The target was human cerebral dopamine neurotrophic factor (CDNF), a protein studied for its support of dopaminergic neurons.

Target sequence: QGQEAGGRPGADCEVCKEFLNRFYKSLIDRGVNFSLDTIEKELISFCLDTKGKENRLCYYLGATKDAATKILSEVTRPMSVHMPAMKICEKLKKLDSQICELKYEKTLDLASVDLRKMRVAELKQILHSWGEECRACAEKTDYVNLIQELAPKYAATHPKTEL

Starting binder, a helical minibinder of 65 residues: NVMERLREFLELKEEYLEFLGEAADALENGGDVTPEEFAFFLREFREFVEREGREIARMMREELQ

Predicted complex (target, then binder):
């Protein structure tokens, strides 16, 4: 339960564990003083750059301007003694079950999908997730062509490189 | 004030002890905790207790003056 970062139960609290692990690593890599005040300031700052599900998590923790409830100390106190993200998230789940219900959206892997077999609605959702619209699309192939043209800009190329 | 700081310290100490118990169980039962990781957790706990103890003692001396 402690440092079982790679366990299959890791799907539970997926966003919380990934976010807090990344946040913790950023503190370690920068050599930040692990005082409560510093960790809290860093957490609020880290939350400013978040989008989607991670921004929603920040809202639940009280690290956004419009947050109704503030439970930042429930993260900063255990983190100041290097408690693992998994344990912190288990504690947060007891305080607000919505925290551990957050899941990342399924990642689109353009190398593994055939865009021509997708429905137009699905193609529109890909563009929408990138903040794009196709104003001149009249048929499916128009959507496919646009997505392929924009893919180098937005789609994550997986690190699996042919060597 | 010093009493609030002491209460927060005692609460976090108890939370960390609970975690250490879970880590010790994982270490004993072949879980995902290595001896090196457990030693790290123990060292961080000791340093936390020493640091907070010194600060709380300092604050108490200030209130007595």
């Amino acid at each position: 339960q402690g440092q079982e970062a790679g366990g299959r139960p890791g799907a539970d609290c997926e966003v919380c564990k990934e976010f807090l692990n990344r946040f913790y690593k950023s503190l370690i890599d920068r050599g930040v003083n692990f005082s409560l005040d510093t960790i809290e300031k860093e957490l609020i700052s880290f939350c400013l750059d978040t989008k989607g599900k991670e921004n929603r998590l920040c809202y639940y923790l009280g690290a956004t301007k419009d947050a109704a409830t503030k439970i930042l100390s429930e993260v900063t106190r255990p983190m100041s003694v290097h408690m693992p993200a998994m344990k912190i998230c288990e504690k947060l789940k007891k305080l607000d079950s919505q925290i551990c219900e957050l899941k990342y959206e399924k990642t689109l892997d353009l190398a593994s999908v055939d865009l021509r077999k997708m429905r137009v609605a699905e193609l529109k959702q890909i563009l929408h997730s990138w903040g794009e619209e196709c104003r001149a699309c009249a048929e499916k192939t128009d959507y496919v062509n646009l997505i392929q043209e924009l893919a180098p800009k937005y789609a994550a190329t997986h690190p699996k490189t042919e060597l | 004030n010093v009493m609030e700081r002491l209460r927060e310290f005692l609460e976090l100490k108890e939370e960390y002890l609970e975690f250490l118990g879970e880590a010790a169980d994982a270490l004993e039962n072949g879980g995902d905790v290595t001896p090196e990781e457990f030693a790290f957790f123990l060292r961080e706990f000791r340093e936390f207790v020493e640091r907070e103890g010194r600060e709380i003692a300092r604050m108490m001396r200030e209130e007595l003056q």

The site on CDNF centred on the loop H82, M83 and P84 and its flanking helices, with R77, P78 and V81 on one side and M86, K87, E90 and K91 on the other. All structures and outcomes were computed rather than measured, with the effect of each substitution inferred from the predicted interface. Each mutant was made from the best design so far and compared with it.

## Mutant 1: L12N, Y16W, F40Y, F41H

For the variant combining L12N and Y16W in helix 1 with F40Y and F41H in helix 2, predicted binding remained as poor as at the start. Neither binder could be placed reliably on the target, leaving no contacts to interpret. The starting design was retained.

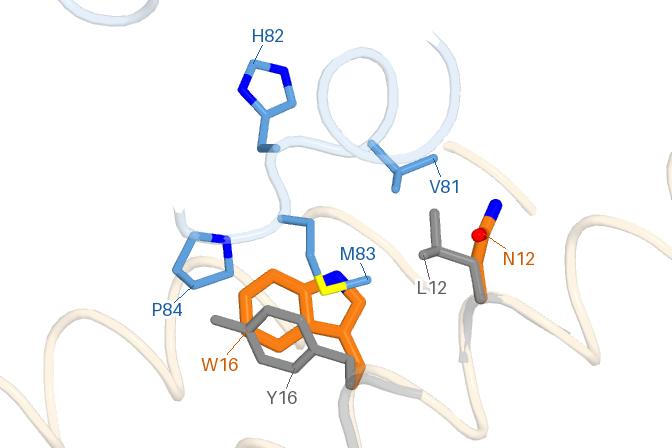
Y16W and L12N near target V81, H82, M83 and P84, with the old binder laid onto the new pose, old side chains in gray, new ones in orange and target residues in blue. In every panel, a dashed line is a polar contact in that particular model; the discussion ignores those that don't recur across predictions.

## Mutant 2: E8D, Y16W, F40R, E44L

The combination of E8D, Y16W, F40R and E44L was predicted to give a better binder and was carried forward. A defined pose emerged, in which W16 hydrogen-bonded to the backbone of target V81 and lay against M83 and P84. The binder's L44 met target H82, D8 grazed target R77, and R40 had no consistent partner. Tryptophan offers both a broad nonpolar face and a hydrogen-bond donor, which plausibly suited this loop, but no single substitution could be credited.

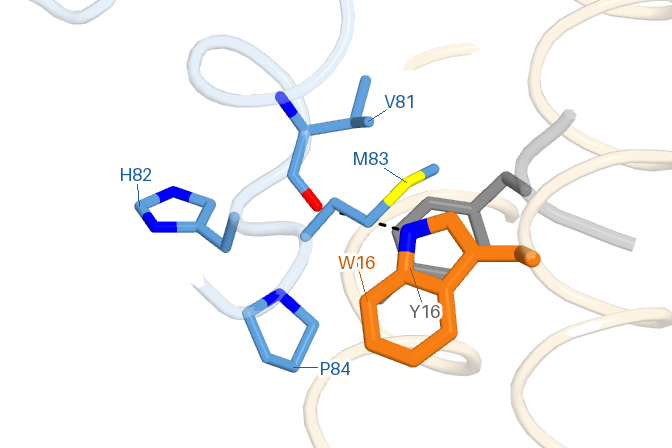
Y16W beside target V81, H82, M83 and P84.

## Mutant 3: F41Y

The F41Y mutant, altered in helix 2, looked like a slight improvement in the prediction and became the best design so far. Both rings rested on target P84, a common pairing of aromatic side chain and proline. No new contact accounted for the small benefit of the hydroxyl.

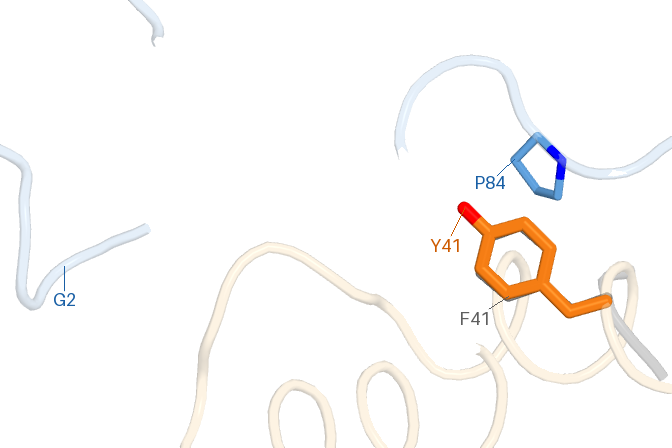
F41Y with target G2 and P84.

## Mutant 4: A23F

With A23F in helix 1, the binder was expected to perform much like the best design so far, and alanine was kept. Alanine had no regular target contact, whereas phenylalanine reached target P9, and nearby binder residues met target G2 and Q3. These gains may have been offset at the central loop, where W16 lost its hydrogen bond, F19 left target P84 and L44 left target H82.

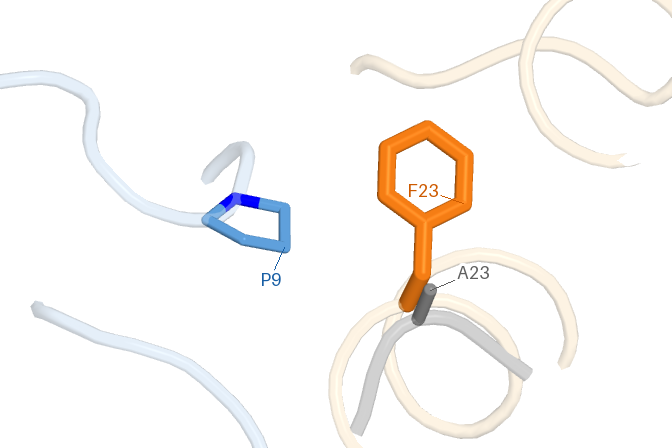
A23F near target P9, with the old binder laid onto the new pose.

## Mutant 5: L44Y

In the case of L44Y in helix 2, predicted binding stayed about where it was, and leucine was retained. Tyrosine preserved the contact with target H82 and added a hydrogen bond to target Y24. However, the pose shifted, adding contacts at the target's N terminus while breaking the hydrogen bond from W16 to target V81, in what appeared to be an even trade.

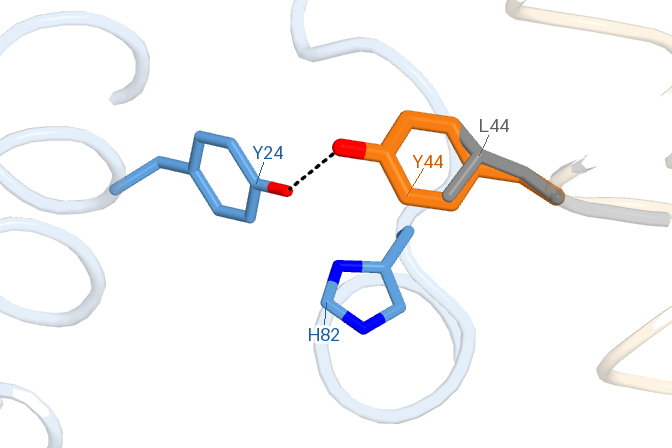
L44Y with target Y24 and H82.

## Mutant 6: Y41V

For the Y41V variant, predicted binding deteriorated, so tyrosine stayed. Its ring had lain against target P84, and with valine the binder no longer had a reliable placement. The short, branched side chain probably could not cover the proline, and valine is also a relatively poor helix former.

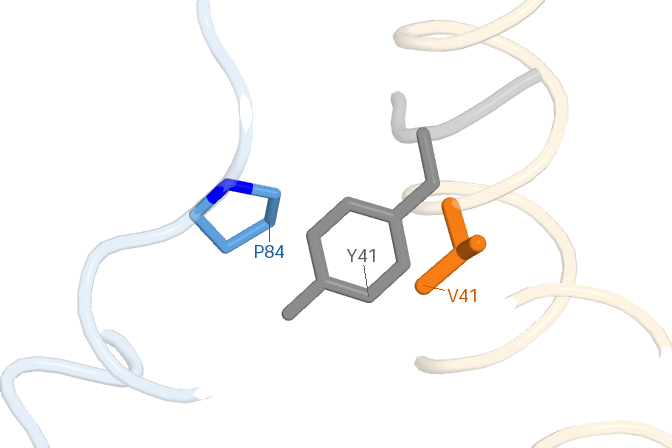
Y41V with target P84.

## Mutant 7: K13V

K13V, in helix 1, was predicted to be a neutral change and was not adopted. Neither side chain engaged the target consistently. Elsewhere, new contacts with target M83, K87 and R8 accompanied the loss of the W16 hydrogen bond, with no evident net benefit.

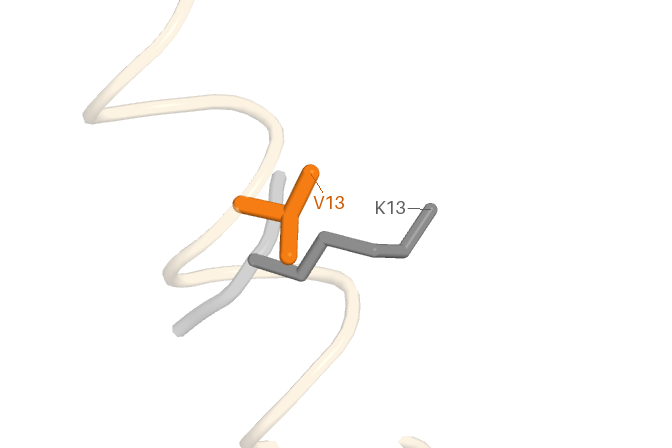
K13V, with no target residue close enough to be drawn.

## Mutant 8: E52D

The E52D mutant, altered in helix 2, emerged as a large predicted improvement and became the best design so far. Glutamate had made no lasting contact, and the shorter aspartate only brushed target V81, too little to explain the result. The benefit may have been indirect, since the neighbouring R51 gained a hydrogen bond to the backbone of target S80 and W16 settled against target H82.

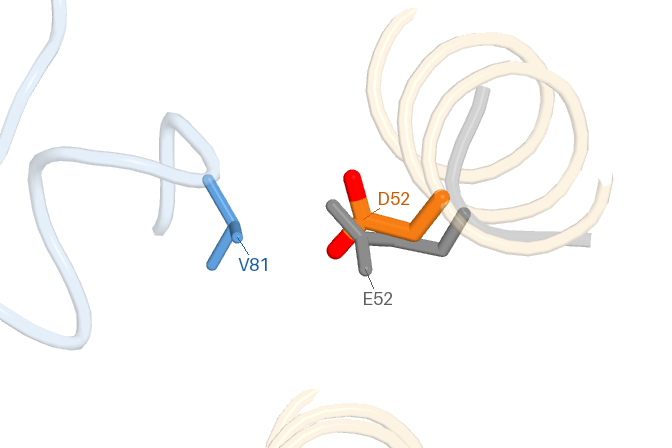
E52D beside target V81.

## Mutant 9: F19M

With F19M in helix 1, the binder was expected to fall far short of the best design so far, and phenylalanine was kept. The ring had spanned target P84, M86 and K87, whereas methionine missed M86. The pose shifted, W16 separated from target H82, and E15 exchanged its salt bridge to target K91 for one to R77. Further new salt bridges did not compensate, suggesting that the rigid ring helped to hold the helix in place.

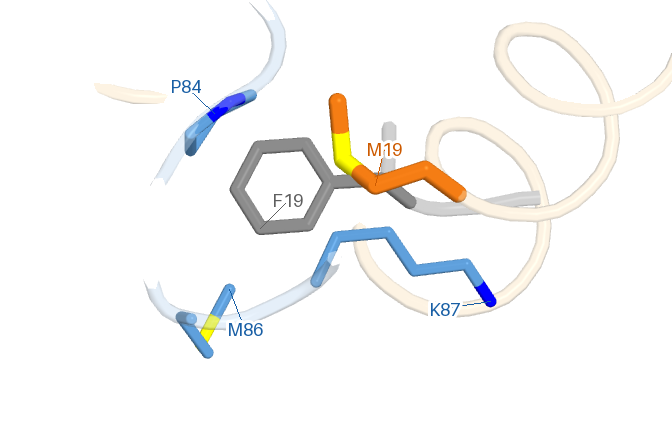
F19M with target P84, M86 and K87.

## Mutant 10: Y41F

On reversion by Y41F, modelled binding was essentially unchanged, and tyrosine remained. Either ring covered target P84, although some contacts elsewhere changed. Taken with the slight gain from F41Y and the loss from Y41V, this suggested that the ring mattered much more than its hydroxyl.

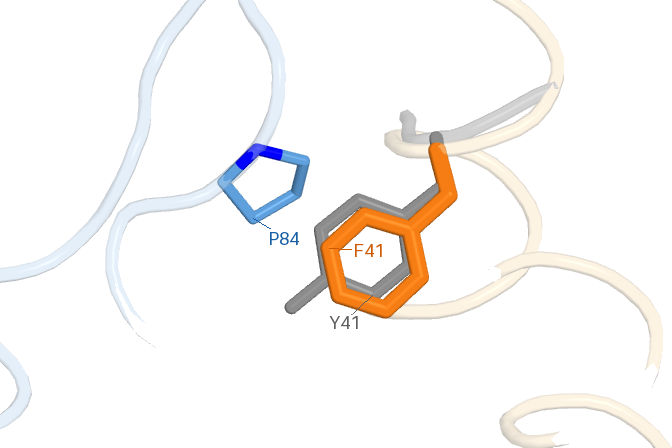
Y41F beside target P84.

## Mutant 11: W16I, D32N, D52R

For the variant carrying W16I, the loop substitution D32N and D52R, predicted binding deteriorated sharply, and none was kept. Previously W16 had engaged target V81 through P84, while D32 and D52 had lightly touched target E4 and V81, respectively. The mutant had no dependable pose. Isoleucine lacks the ring and side-chain donor of tryptophan, making it a plausible cause, but its effect could not be separated from the two charge changes.

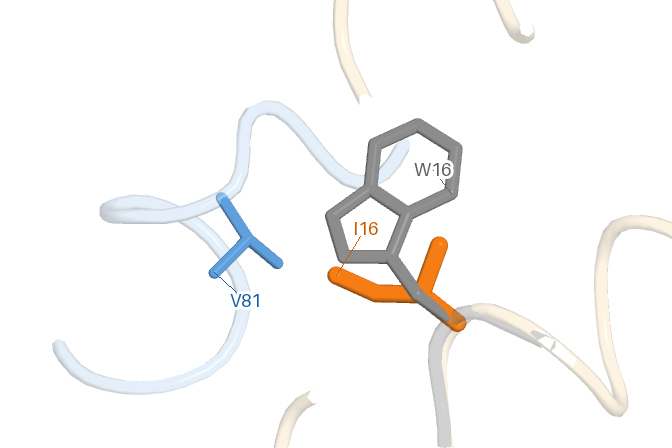
W16I near target V81, with the old binder laid onto the new pose.

## Mutant 12: D8W

D8W, in helix 1, was predicted to give a far worse binder and was discarded. By this stage D8 formed a salt bridge with target R77, against which tryptophan could only lean. In the shifted pose, binder E11 also lost its salt bridge to that arginine, L12 left target R77 and V81, and binder R5 came close to the like charge of R77. Added bulk apparently could not replace charge pairing here.

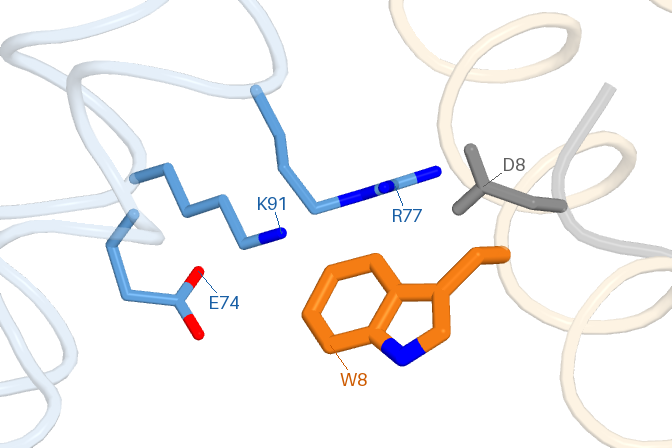
D8W with target E74, R77 and K91.

## Mutant 13: E22Q

The E22Q mutant, altered in helix 1, looked no different in predicted binding and was not carried forward. E22 had sat near the like charge of target E90, which the neutral glutamine just touched. Neither removing that apparent repulsion nor gaining contacts near the target's termini brought a clear advantage.

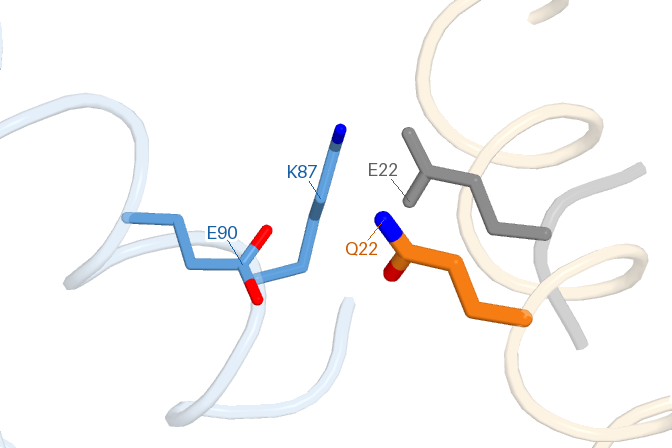
E22Q with target K87 and E90.

## Mutant 14: D8E

With the reversion D8E, the binder was expected to underperform the best design so far, so aspartate stayed. The salt bridge to target R77 dwindled to a glancing contact, and a new one between E22 and target K87 did not make up for it. Because the charge was unchanged, the shorter side chain probably positioned its carboxylate better.

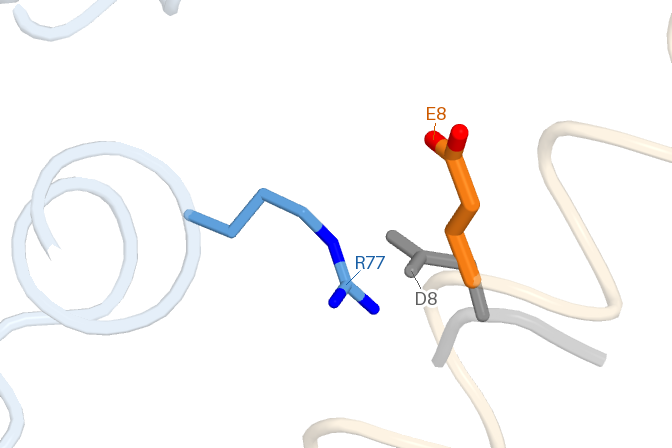
D8E beside target R77.

## Mutant 15: R51E

In the case of R51E in helix 2, predicted binding weakened, and arginine was retained. Glutamate could not donate the hydrogen bond that arginine had made to the backbone of target S80, and it found no other stable partner. L12 also lost contact with target R77, and W16 with target H82, suggesting that R51 steadied the wider interface.

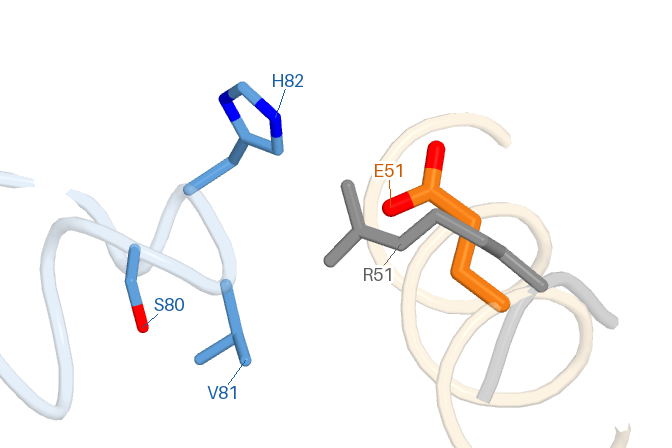
R51E with target S80, V81 and H82.

## Mutant 16: E15D, G21E, E22R, A24R

For the variant with E15D, G21E, E22R and A24R, all in helix 1, computed binding was far worse, and the set was dropped. Like glutamate, D15 touched target M83 and formed a salt bridge with K91, while binder positions 21 and 24 remained without regular partners. R22 reached target M86 but exchanged a like-charge neighbour, target E90, for another, K87. The pose moved, detaching E11 from target R77 and L12 from target R77 and V81. Repulsion at R22 may have contributed, although it was not tested alone.

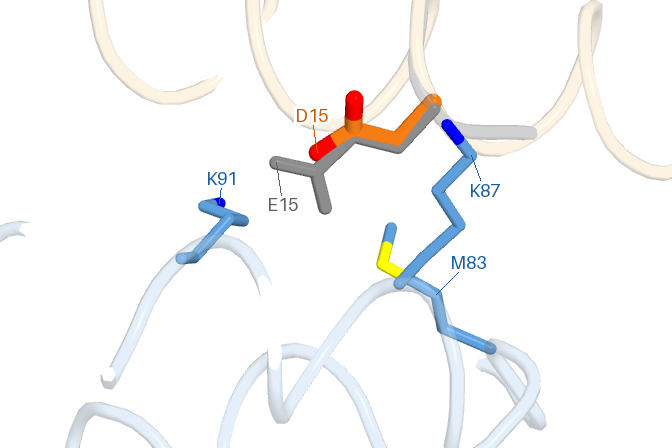
E15D near target M83, K87 and K91, with the old binder laid onto the new pose.

## Mutant 17: G31R

G31R, in the loop between the binder's helices, was predicted to be neutral, and glycine was kept. Neither residue held a contact with the target. New hydrogen bonds from R40 to target Q3 and from Y41 to the backbone of target Q1 again suggested that the target's N terminus offered little.

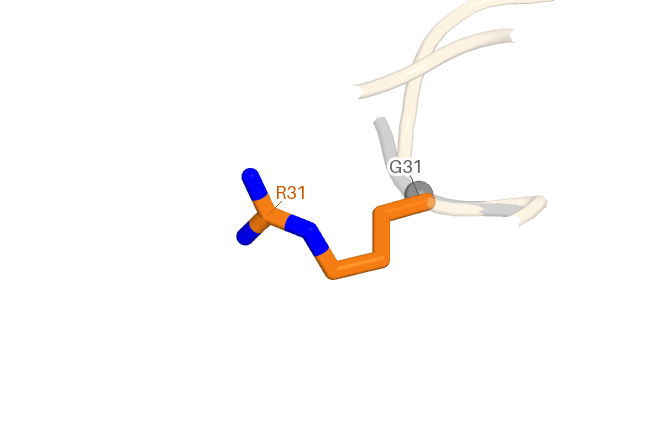
G31R, with no target residue near enough to be shown.

## Mutant 18: E15D, E22Q, D25E

The mutant combining E15D, E22Q and D25E in helix 1 looked like an improvement in predicted binding and was adopted. D15 kept the contacts with target M83 and K91, including the salt bridge, and also lay against K87. Q22 skimmed target E90 without a like charge, and position 25 had no steady partner before or after. E22Q alone had been neutral and E15D had appeared in a far worse combination, so the gain could be assigned only to the set.

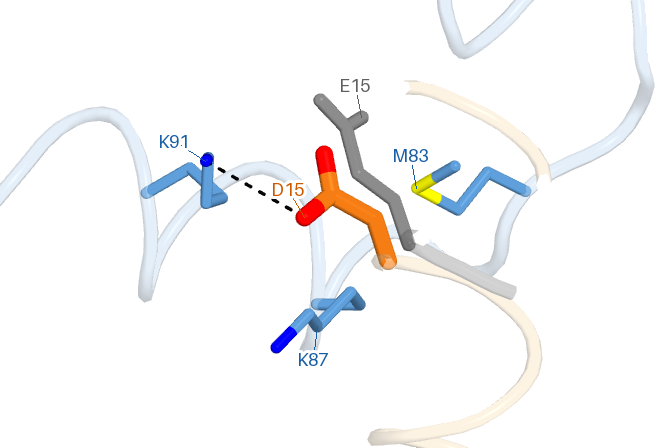
E15D with target M83, K87 and K91.

## The final design and the site's preferences

Mutant 18 was the best design overall, with a confidently modelled interface and far better predicted binding than the start. It carried E8D, E15D, Y16W, E22Q, D25E, F40R, F41Y, E44L and E52D.

Final sequence: NVMERLRDFLELKEDWLEFLGQAAEALENGGDVTPEEFARYLRLFREFVERDGREIARMMREELQ

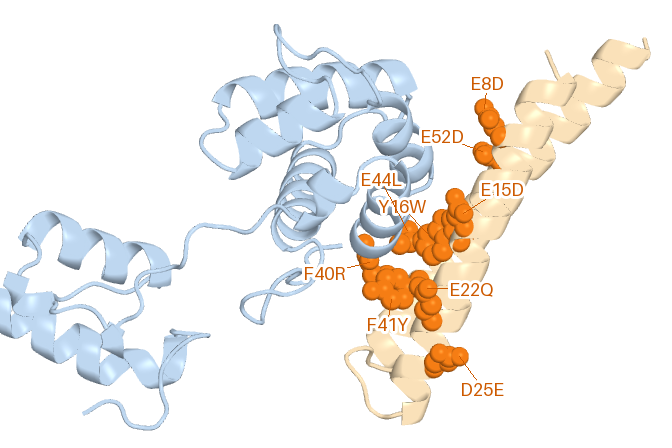
The whole final complex, with the target in pale blue, the binder in pale orange and side chains that differ from the start as orange spheres.

The predictions favored an aromatic core around target P84. This comprised tryptophan at binder position 16, which also bonded to the backbone of target V81, phenylalanine at 19, and tyrosine or phenylalanine at 41. Nonpolar side chains extended the patch, with L12 on target R77, P78 and V81, L44 on target H82, and F48 on target V81.

Around that core, the predictions favored acids facing the target's basic residues, with aspartate rather than glutamate at position 8 for target R77. The final design also paired D15 with target K91 and E18 with target K87. On helix 2, arginine was preferred at 51, where it reached the backbone of target S80, and aspartate was strongly preferred to glutamate at 52.

The predictions disfavored removing the core rings, putting a bulky residue at 8 or an acid at 51, and possibly placing positive charge beside target K87. Substitutions that added contacts with the target's N terminus offered no clear predicted gain.